# Fitting a nanobody to Stage V sporulation protein S

The surface this nanobody covers on Stage V sporulation protein S, from Erysipelotrichales, spans strands, helices and the loops between them. It mixes charged, polar and hydrophobic side chains.

Target sequence: MKNGNKVMKITKGVIRTEEGIQDIPAYVTKCSSSLMHFLEEGSTVTIKAMGNRAIANTMKTIARAGKLLETENKILEISTPVFILEKIADTDSELAVFNINVSVR

Starting nanobody sequence: QVKLQESGGGLVQPGGSLRLSCASSVPLDYFDVMGWYRQAPGKQRELVAGINHLDDTAYADSVKGRFTISRDDAKNTVFLQMNSLTTEDTAVYYCNADTEWNGEDQDYWGQGTQVTVSS

Modelled complex:
């Protein structure tokens, strides 16, 4: 059954420490687990990402979820990805936000 | 323009507490990581605490157990709760946010708020 649409933000997956910017351990795995949770509830998911590393992590997350779904005889579907420019109120700034929709067939 | 504005600094006695706020002109989920830095006179700026969109946190050893970073997405604000302050915590405290926009790394800093711990 379908539970409507969920929105996930995926980032470059870092945290700042005294030792500098560090990768979050197993970030793609964590993102994939969250995505699988929504898909198993029957939701469709819009993933939003900003920047090159966030987009790469998004695609890795989708690929991992797809592999997990194969073991359940399920097929992951994705939309054509798009960039949406989001204008921030009261600023000159625009954010190019990557959007991709993910669902189970 | 993206703006970060700190508030909540001031003069406090040793052992006291302060809560710093960093208000963002944009939603916090546009940033990959945010944090607090401090700079004492004659010293280099140093990390105090960091937080990301998953609420994973990191702290400098000198503040662990005494300081807590948190965020309120509805208010576009990051907080630093500072407890058990000592004179060694005296510094200007800066809010920072880091992201990648339009293929470029972006690093934003507030103007700073002074914290003075003095008997």
């Amino acid at each position: 059954m379908k539970n409507g649409n969920k929105v996930m933000k995926i980032t470059k997956g870092v945290i700042r420490t005294e030792e500098g910017i560090q990768d979050i351990p197993a970030y793609v795995t964590k993102c994939s687990s969250s995505l699988m949770h929504f898909l198993e509830e029957g939701s469709t998911v819009t993933i939003k990402a900003m920047g090159n590393r966030a987009i790469a992590n998004t695609m890795k997350t989708i690929a991992r979820a797809g592999k997990l779904l194969e073991t359940e005889n399920k097929i992951l579907e994705i939309s054509t990805p798009v960039f949406i420019l989001e204008k921030i109120a009261d600023t000159d700034s625009e954010l190019a936000v990557f959007n991709i929709n993910v669902s189970v067939r | 323009q993206v703006k970060l504005q700190e508030s909540g600094g001031g003069l406090v006695q040793p052992g006291g507490s302060l809560r710093l706020s960093c208000a963002s002109s944009v939603p916090l989920d546009y940033f990959d990581v945010m944090g607090w830095y401090r700079q004492a006179p004659g010293k280099q700026r140093e990390l105090v605490a960091g937080i990301n969109h998953l609420d994973d946190t990191a702290y400098a050893d000198s503040v662990k157990g005494r300081f807590t970073i948190s965020r309120d997405d509805a208010k576009n604000t990051v907080f630093l709760q500072m407890n058990s302050l000592t004179t060694e915590d005296t510094a200007v405290y800066y809010c920072n946010a880091d992201t990648e926009w339009n293929g470029e790394d972006q690093d934003y800093w507030g103007q700073g708020t002074q914290v003075t711990v003095s008997s």

Every structure and every effect on binding described here comes from computation, with no experiment behind it. Numbering runs sequentially along each chain and follows no antibody scheme. Target residues are always labelled as such, and all others belong to the nanobody, whose binding loops are CDR1, CDR2 and CDR3. Each design is built from and compared with the working design, the best one so far.

## 1. p.Tyr30Gly/p.Asn52Phe

What happens when CDR1 loses a ring and CDR2 gains one?

Prediction: Computed binding goes down. Tyr30 rests against target Met50, Ile88 and Leu95 and hydrogen-bonds to target Glu86, while Asn52 only grazes the target. The variant cannot be placed reliably. Glycine probably forfeits the ring's packing, though the bulky Phe52 may also contribute.

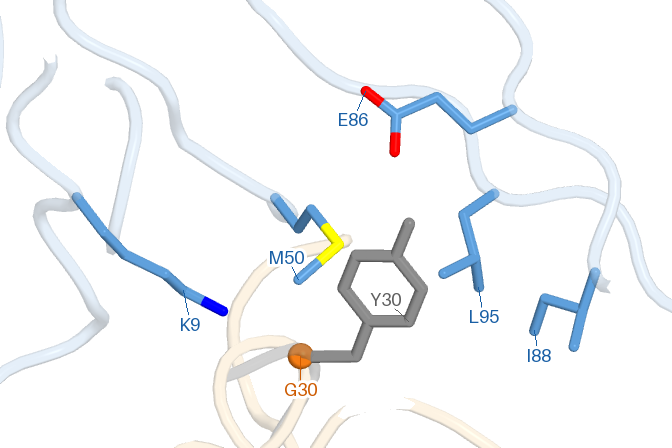
The p.Tyr30Gly change is laid onto the earlier pose, with the old side chain gray, the new residue orange, and target residues including Met50, Glu86 and Leu95 blue. Dashes in these pictures mark polar contacts in a single prediction; the text counts only contacts that most of the models share.

## 2. p.Asp98Asn/p.Glu100Leu

What follows from neutralizing two CDR3 acids?

Prediction: This design is predicted to bind worse. Asp98 forms salt bridges with target Lys12 and Arg16, and Glu100 hydrogen-bonds to the backbone of target Asn52. No dependable pose emerges. Lost charge pairing is a plausible cause, but the two changes cannot be separated.

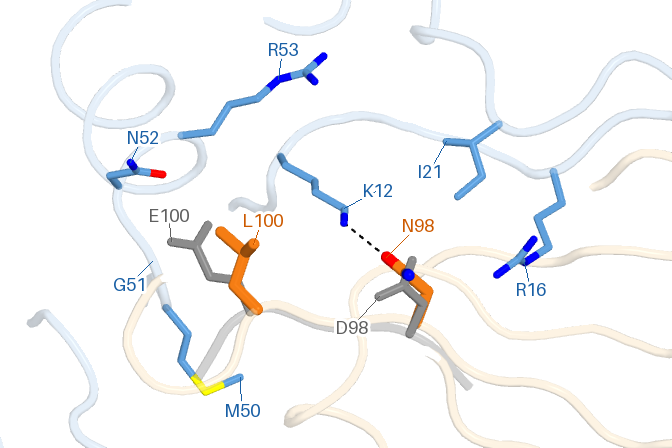
The p.Asp98Asn/p.Glu100Leu changes appear with target Lys12, Arg16, Asn52 and Arg53.

## 3. p.Tyr30Val

How does a small, branched hydrophobe fare at CDR1 position 30?

Prediction: Predicted affinity falls. The new arrangement is uncertain, but valine is probably too short to cover target Met50, Ile88 and Leu95 as the ring does.

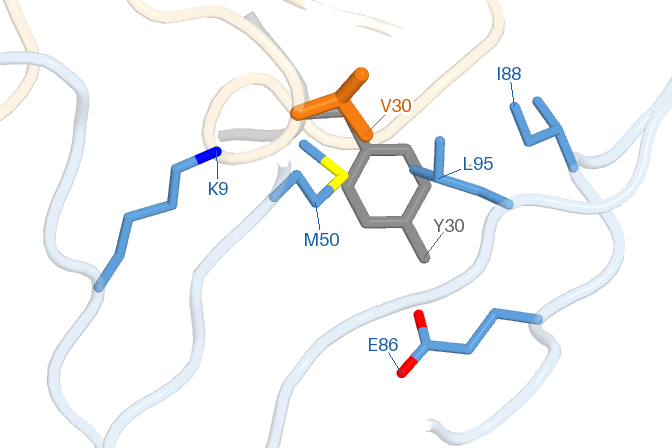
The p.Tyr30Val change is shown with target Met50, Glu86, Ile88 and Leu95.

## 4. p.His53Asp

What does an acid do in place of this CDR2 histidine?

Prediction: Computed binding goes up, and this becomes the working design. His53 touches target Thr11 and Tyr27 but hydrogen-bonds only to the tyrosine. Asp53 bonds to both, suggesting that a carboxylate suits these hydroxyl-bearing neighbours. Elsewhere, Leu54 meets target Lys30 and Asp32 bonds to the backbone of target Lys12, while Val26 leaves target Ile88.

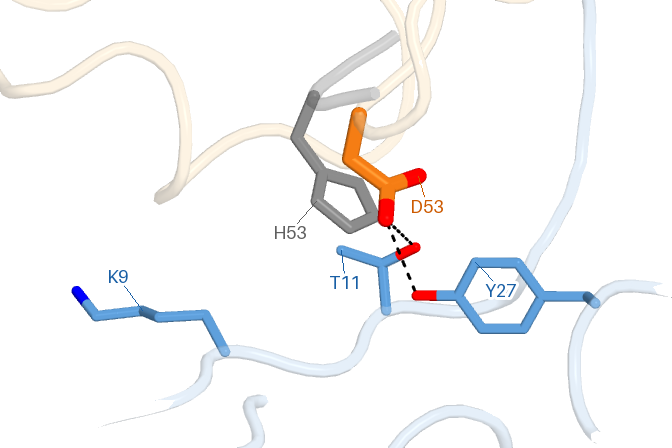
The p.His53Asp change is drawn with target Lys9, Thr11 and Tyr27.

## 5. p.Tyr30Phe/p.Asp53Asn

What if Tyr30 sheds its hydroxyl and Asp53 its charge?

Prediction: The pair brings a predicted loss. In the working design, Tyr30 contacts target Met50 and bonds to target Glu86, while Asp53 bonds to target Thr11 and Tyr27. Both changes alter hydrogen-bonding groups, and with no trustworthy structure, neither can be singled out.

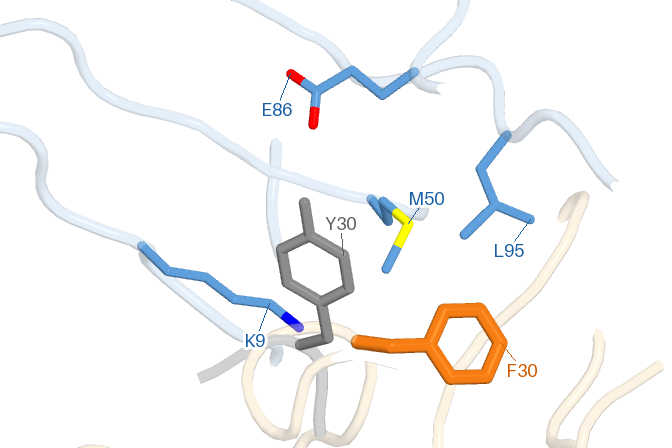
The p.Tyr30Phe change appears with target Met50, Glu86 and Leu95.

## 6. p.Asn102Gly

How does CDR3 respond to glycine at position 102?

Prediction: Computed binding goes down. Asn102 lies against target Leu95 and hydrogen-bonds to the backbone of target Glu94 and Ala96. The variant's placement is unresolved, but glycine may remove an anchor that the loop uses in this design.

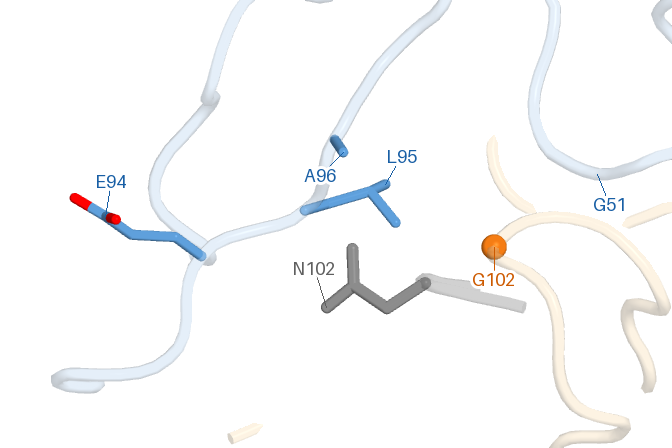
The p.Asn102Gly change is overlaid on the earlier pose, with target Glu94, Leu95 and Ala96.

## 7. p.Val33Tyr

What comes of a larger side chain at CDR1 position 33?

Prediction: The nanobody is predicted to bind worse. Val33 nestles against target Ile15 and Arg16. Tyrosine may be too large for that space, although there is no reliable pose to confirm crowding.

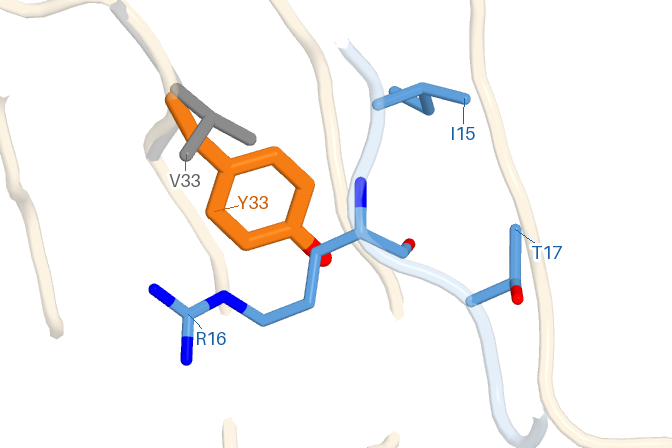
The p.Val33Tyr change is overlaid on the earlier pose, with target Ile15, Arg16 and Thr17.

## 8. p.Tyr30Phe/p.Thr99Val

What if Phe30 comes with a valine in CDR3?

Prediction: Predicted affinity rises sharply, and both changes enter the working design. Phe30 gives up the hydrogen bond to target Glu86, keeps target Met50 and adds target Leu95. Val99 brushes target Met50, whereas Thr99 has no steady partner. Asp98 also gains a salt bridge to target Lys12, as Asp32 loses its bond to that residue's backbone.

Each change removes a hydroxyl, which may make the patch around target Met50 easier to bury away from water. The credit belongs to the pair, since neither is tested alone.

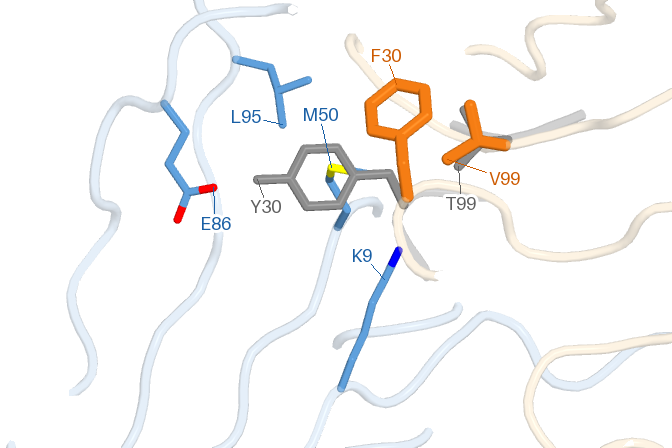
The p.Tyr30Phe/p.Thr99Val changes are shown with target Met50, Glu86 and Leu95.

## 9. p.Asp32Gly/p.Asn52Ser

What is the effect of trimming side chains in CDR1 and CDR2?

Prediction: There is a predicted loss. Gly32 lacks the aspartate's salt bridge to target Lys12 and only skims the surface. Ser52 keeps contact with target Ile15 and adds target Ile24, but lacks the asparagine's bond to the backbone of target Val14. Phe30, Val33 and Asp56 also lose some packing, so several causes are possible.

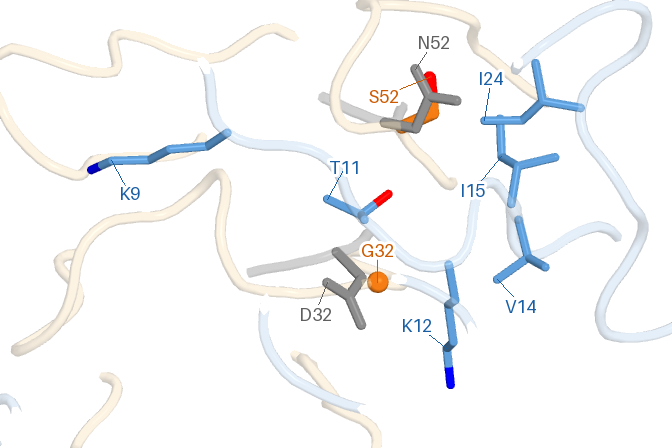
The p.Asp32Gly/p.Asn52Ser changes appear with target Lys12, Val14, Ile15 and Ile24.

## 10. p.Glu100Gln

How does an amide compare with an acid of similar shape in CDR3?

Prediction: Computed binding goes down steeply. Like Glu100, Gln100 touches target Gly51 and bonds to the backbone of target Asn52, and it adds contact with target Lys12. These contacts do not explain the drop. The missing negative charge may, since target Lys12 and Arg53 lie nearby.

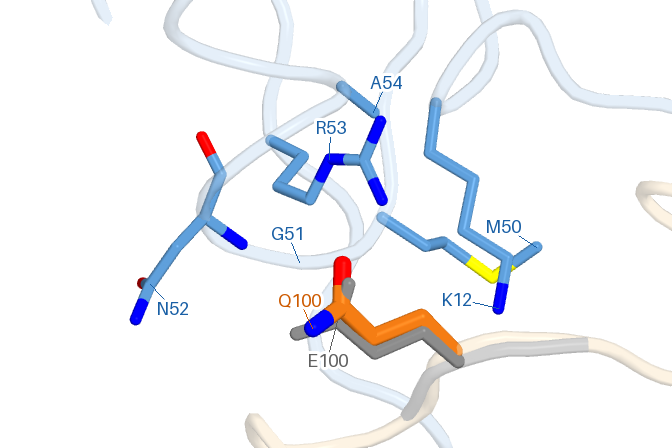
The p.Glu100Gln change is drawn with target Lys12, Gly51, Asn52 and Arg53.

## 11. p.Asp32Ala/p.Glu100Gln

What if alanine in CDR1 accompanies that glutamine?

Prediction: The predicted loss is again large. Alanine cannot reproduce the salt bridge from Asp32 to target Lys12, and the complex has no dependable pose. Because Gln100 alone is already very costly, the alanine's share is unknown.

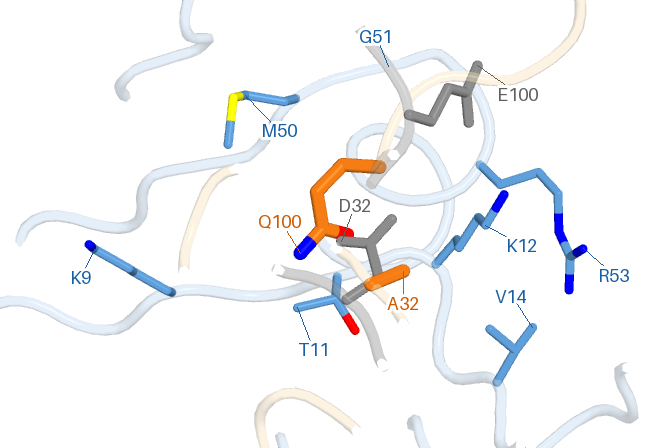
The p.Asp32Ala/p.Glu100Gln changes are shown with target Lys9, Lys12, Gly51 and Arg53.

## 12. p.Met34Trp/p.Asn102Gly

How does Gly102 fare alongside a tryptophan in CDR1?

Prediction: This design is predicted to bind better and becomes the working design. Met34 has no steady target contact, and Trp34 only just reaches target Arg16. Position 102 has no steady contact before or after, so the contacts leave the gain unexplained. Unlike in design 6, Asn102 has no bonds to the target to lose, which may be why glycine is now acceptable.

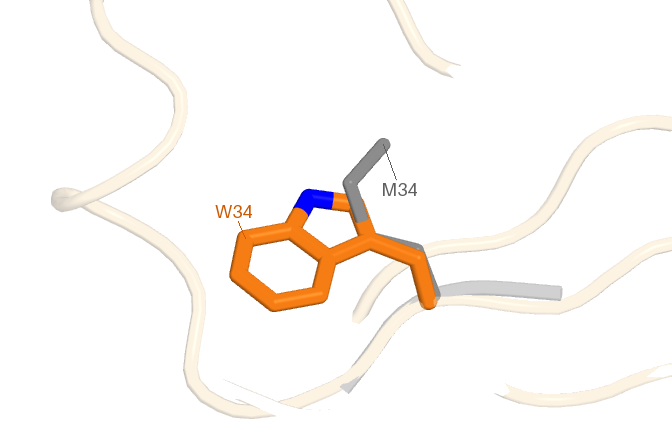
The p.Met34Trp change is shown with no target residue close enough to draw.

## 13. p.Ala58Ser/p.Trp101Tyr

What do a hydroxyl in CDR2 and a smaller aromatic in CDR3 bring?

Prediction: Computed binding stays about level, so the working design is kept. Ser58 bonds to the backbone of target Arg16, which alanine merely grazes. Tyr101 covers target Met50 and Leu95 as tryptophan does. However, Asp98 loses its salt bridge to target Arg16 and Asp56 leaves target Ile24, perhaps offsetting the new bond.

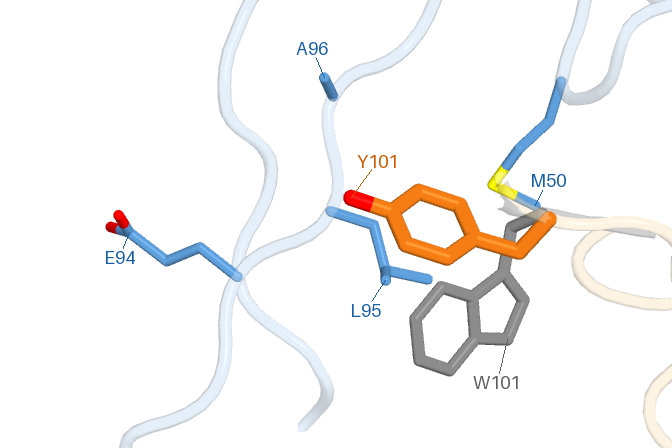
The p.Trp101Tyr change appears with target Met50, Glu94, Leu95 and Ala96.

## 14. p.Asp53Asn

What does the amide at CDR2 position 53 do on its own?

Prediction: Predicted affinity falls. Asn53 still touches target Thr11, but trades the hydrogen bonds to target Thr11 and Tyr27 for one to the backbone of target Lys9. Together with the histidine comparison, this suggests that the site prefers a carboxylate's two acceptor oxygens.

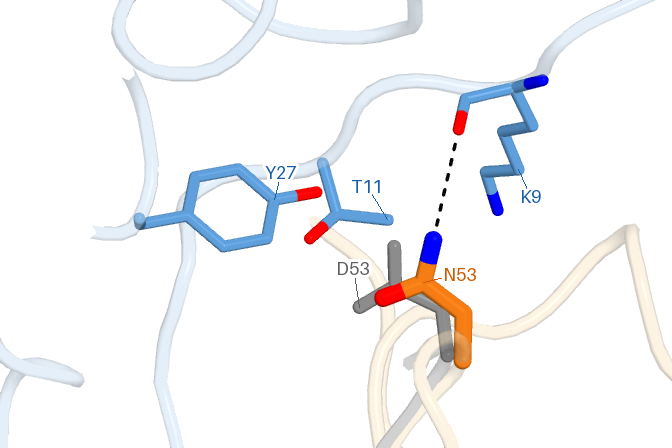
The p.Asp53Asn change is drawn with target Lys9, Thr11 and Tyr27.

## 15. p.Trp101Tyr/p.Gly103Asp

What if Tyr101 is paired with another CDR3 acid?

Prediction: Predicted affinity hardly moves, and neither change is kept. Asp103 hydrogen-bonds to target Asn52, which glycine only brushes. Gly102 also bonds to that residue's backbone, and Glu100 meets target Arg53. Tyr101 retains target Leu95 but loses target Met50, possibly cancelling these additions.

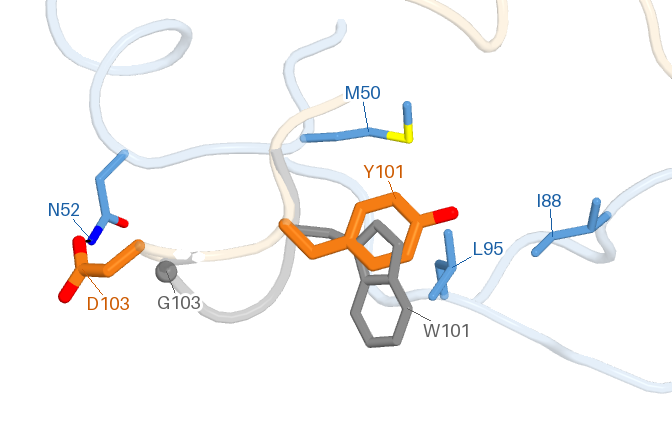
The p.Trp101Tyr/p.Gly103Asp changes appear with target Met50, Asn52 and Leu95.

## 16. p.Leu28Ile/p.Trp101Tyr

How does Tyr101 combine with a differently branched hydrophobe in CDR1?

Prediction: The design is predicted to bind about as well and is set aside. Neither leucine nor isoleucine at position 28 steadily touches the target. Tyr101 again keeps target Leu95 without target Met50, while Val26 picks up target Ala89.

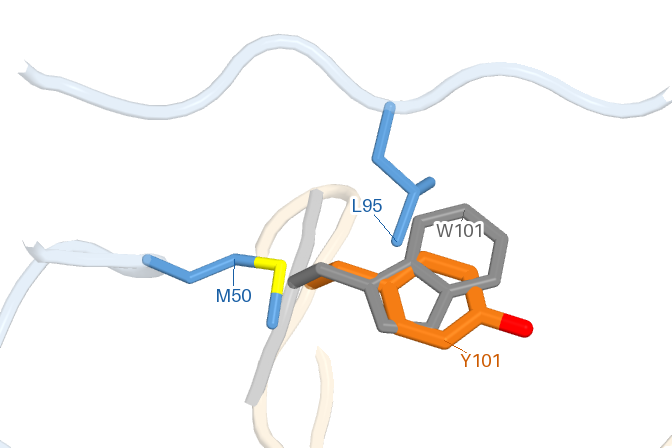
The p.Trp101Tyr change is shown with target Met50 and Leu95.

## 17. p.Trp101Tyr/p.Gln106Tyr

What comes of placing two tyrosines in CDR3?

Prediction: Computed binding is essentially unchanged, and the working design stands. Tyr101 stays on target Leu95 and exchanges contact with target Met50 for a bond to the backbone of target Ala96. Position 106 finds no lasting partner with either side chain.

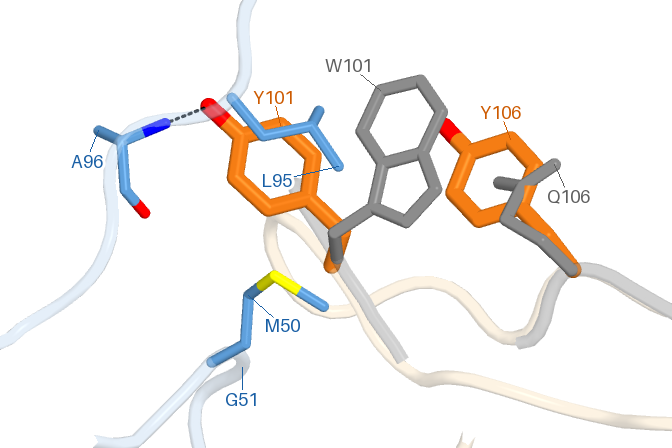
The p.Trp101Tyr/p.Gln106Tyr changes are drawn with target Met50, Leu95 and Ala96.

## 18. p.Asp56Lys/p.Trp101Val

What happens with a reversed charge in CDR2 and valine at position 101?

Prediction: The result is a predicted loss. Lys56 preserves contact with target Ile24 but replaces the salt bridge to target Lys30 with a like charge. Val101 reaches target Leu95 but not target Met50, and Asp98 loses its bridge to target Arg16. Either change could be responsible.

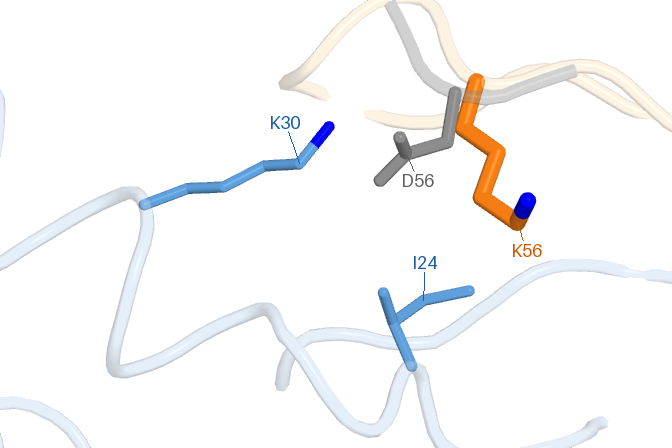
The p.Asp56Lys change appears with target Ile24 and Lys30.

## The final design and what this target favors

The best overall is design 12, which carries p.Tyr30Phe/p.Met34Trp/p.His53Asp/p.Thr99Val/p.Asn102Gly and is predicted to bind far better than the starting nanobody.

Final sequence: QVKLQESGGGLVQPGGSLRLSCASSVPLDFFDVWGWYRQAPGKQRELVAGINDLDDTAYADSVKGRFTISRDDAKNTVFLQMNSLTTEDTAVYYCNADVEWGGEDQDYWGQGTQVTVSS

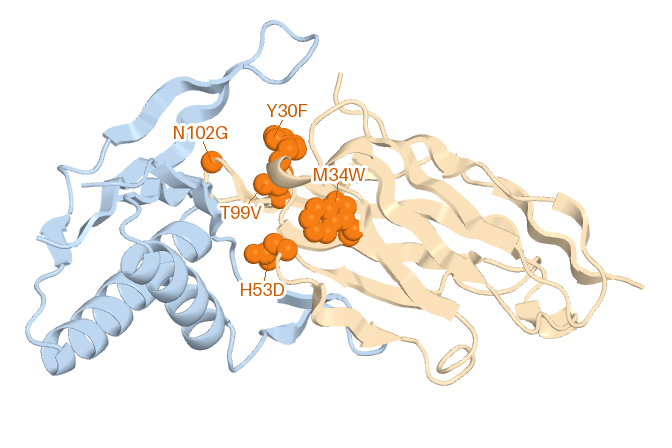
The whole final complex shows the target in pale blue and the nanobody in pale orange, with side chains that differ from the start as orange spheres.

The predictions favor acids facing the target's lysines and arginines. In the confidently modelled final interface, Asp32 pairs with target Lys9 and Lys12, Asp56 with target Lys30, Asp98 with target Lys12 and Arg16, and Glu100 with target Arg53. Asp105 and Asp107 extend this network. The clearest evidence for an acid comes from Glu100 and from Asp53, which bonds to target Thr11 and Tyr27: at either position, the matching amide alone lowers predicted affinity.

Over target Met50 and Leu95, the predictions favor aromatic rings. Position 30 does best as phenylalanine, tested together with Val99, and position 101 accepts tryptophan or tyrosine in the combinations tried. Beside target Val14 and Ile15, the favored design keeps compact Val33 and hydrogen-bonding Asn52, while framework Tyr37 and Leu47 lie against target Arg16. Trp34 and Gly102 are supported only as a pair.

The changes to avoid, by these predictions, are neutralizing or reversing the interface acids, replacing the ring at position 30 with a small residue, and putting a bulky ring at position 33.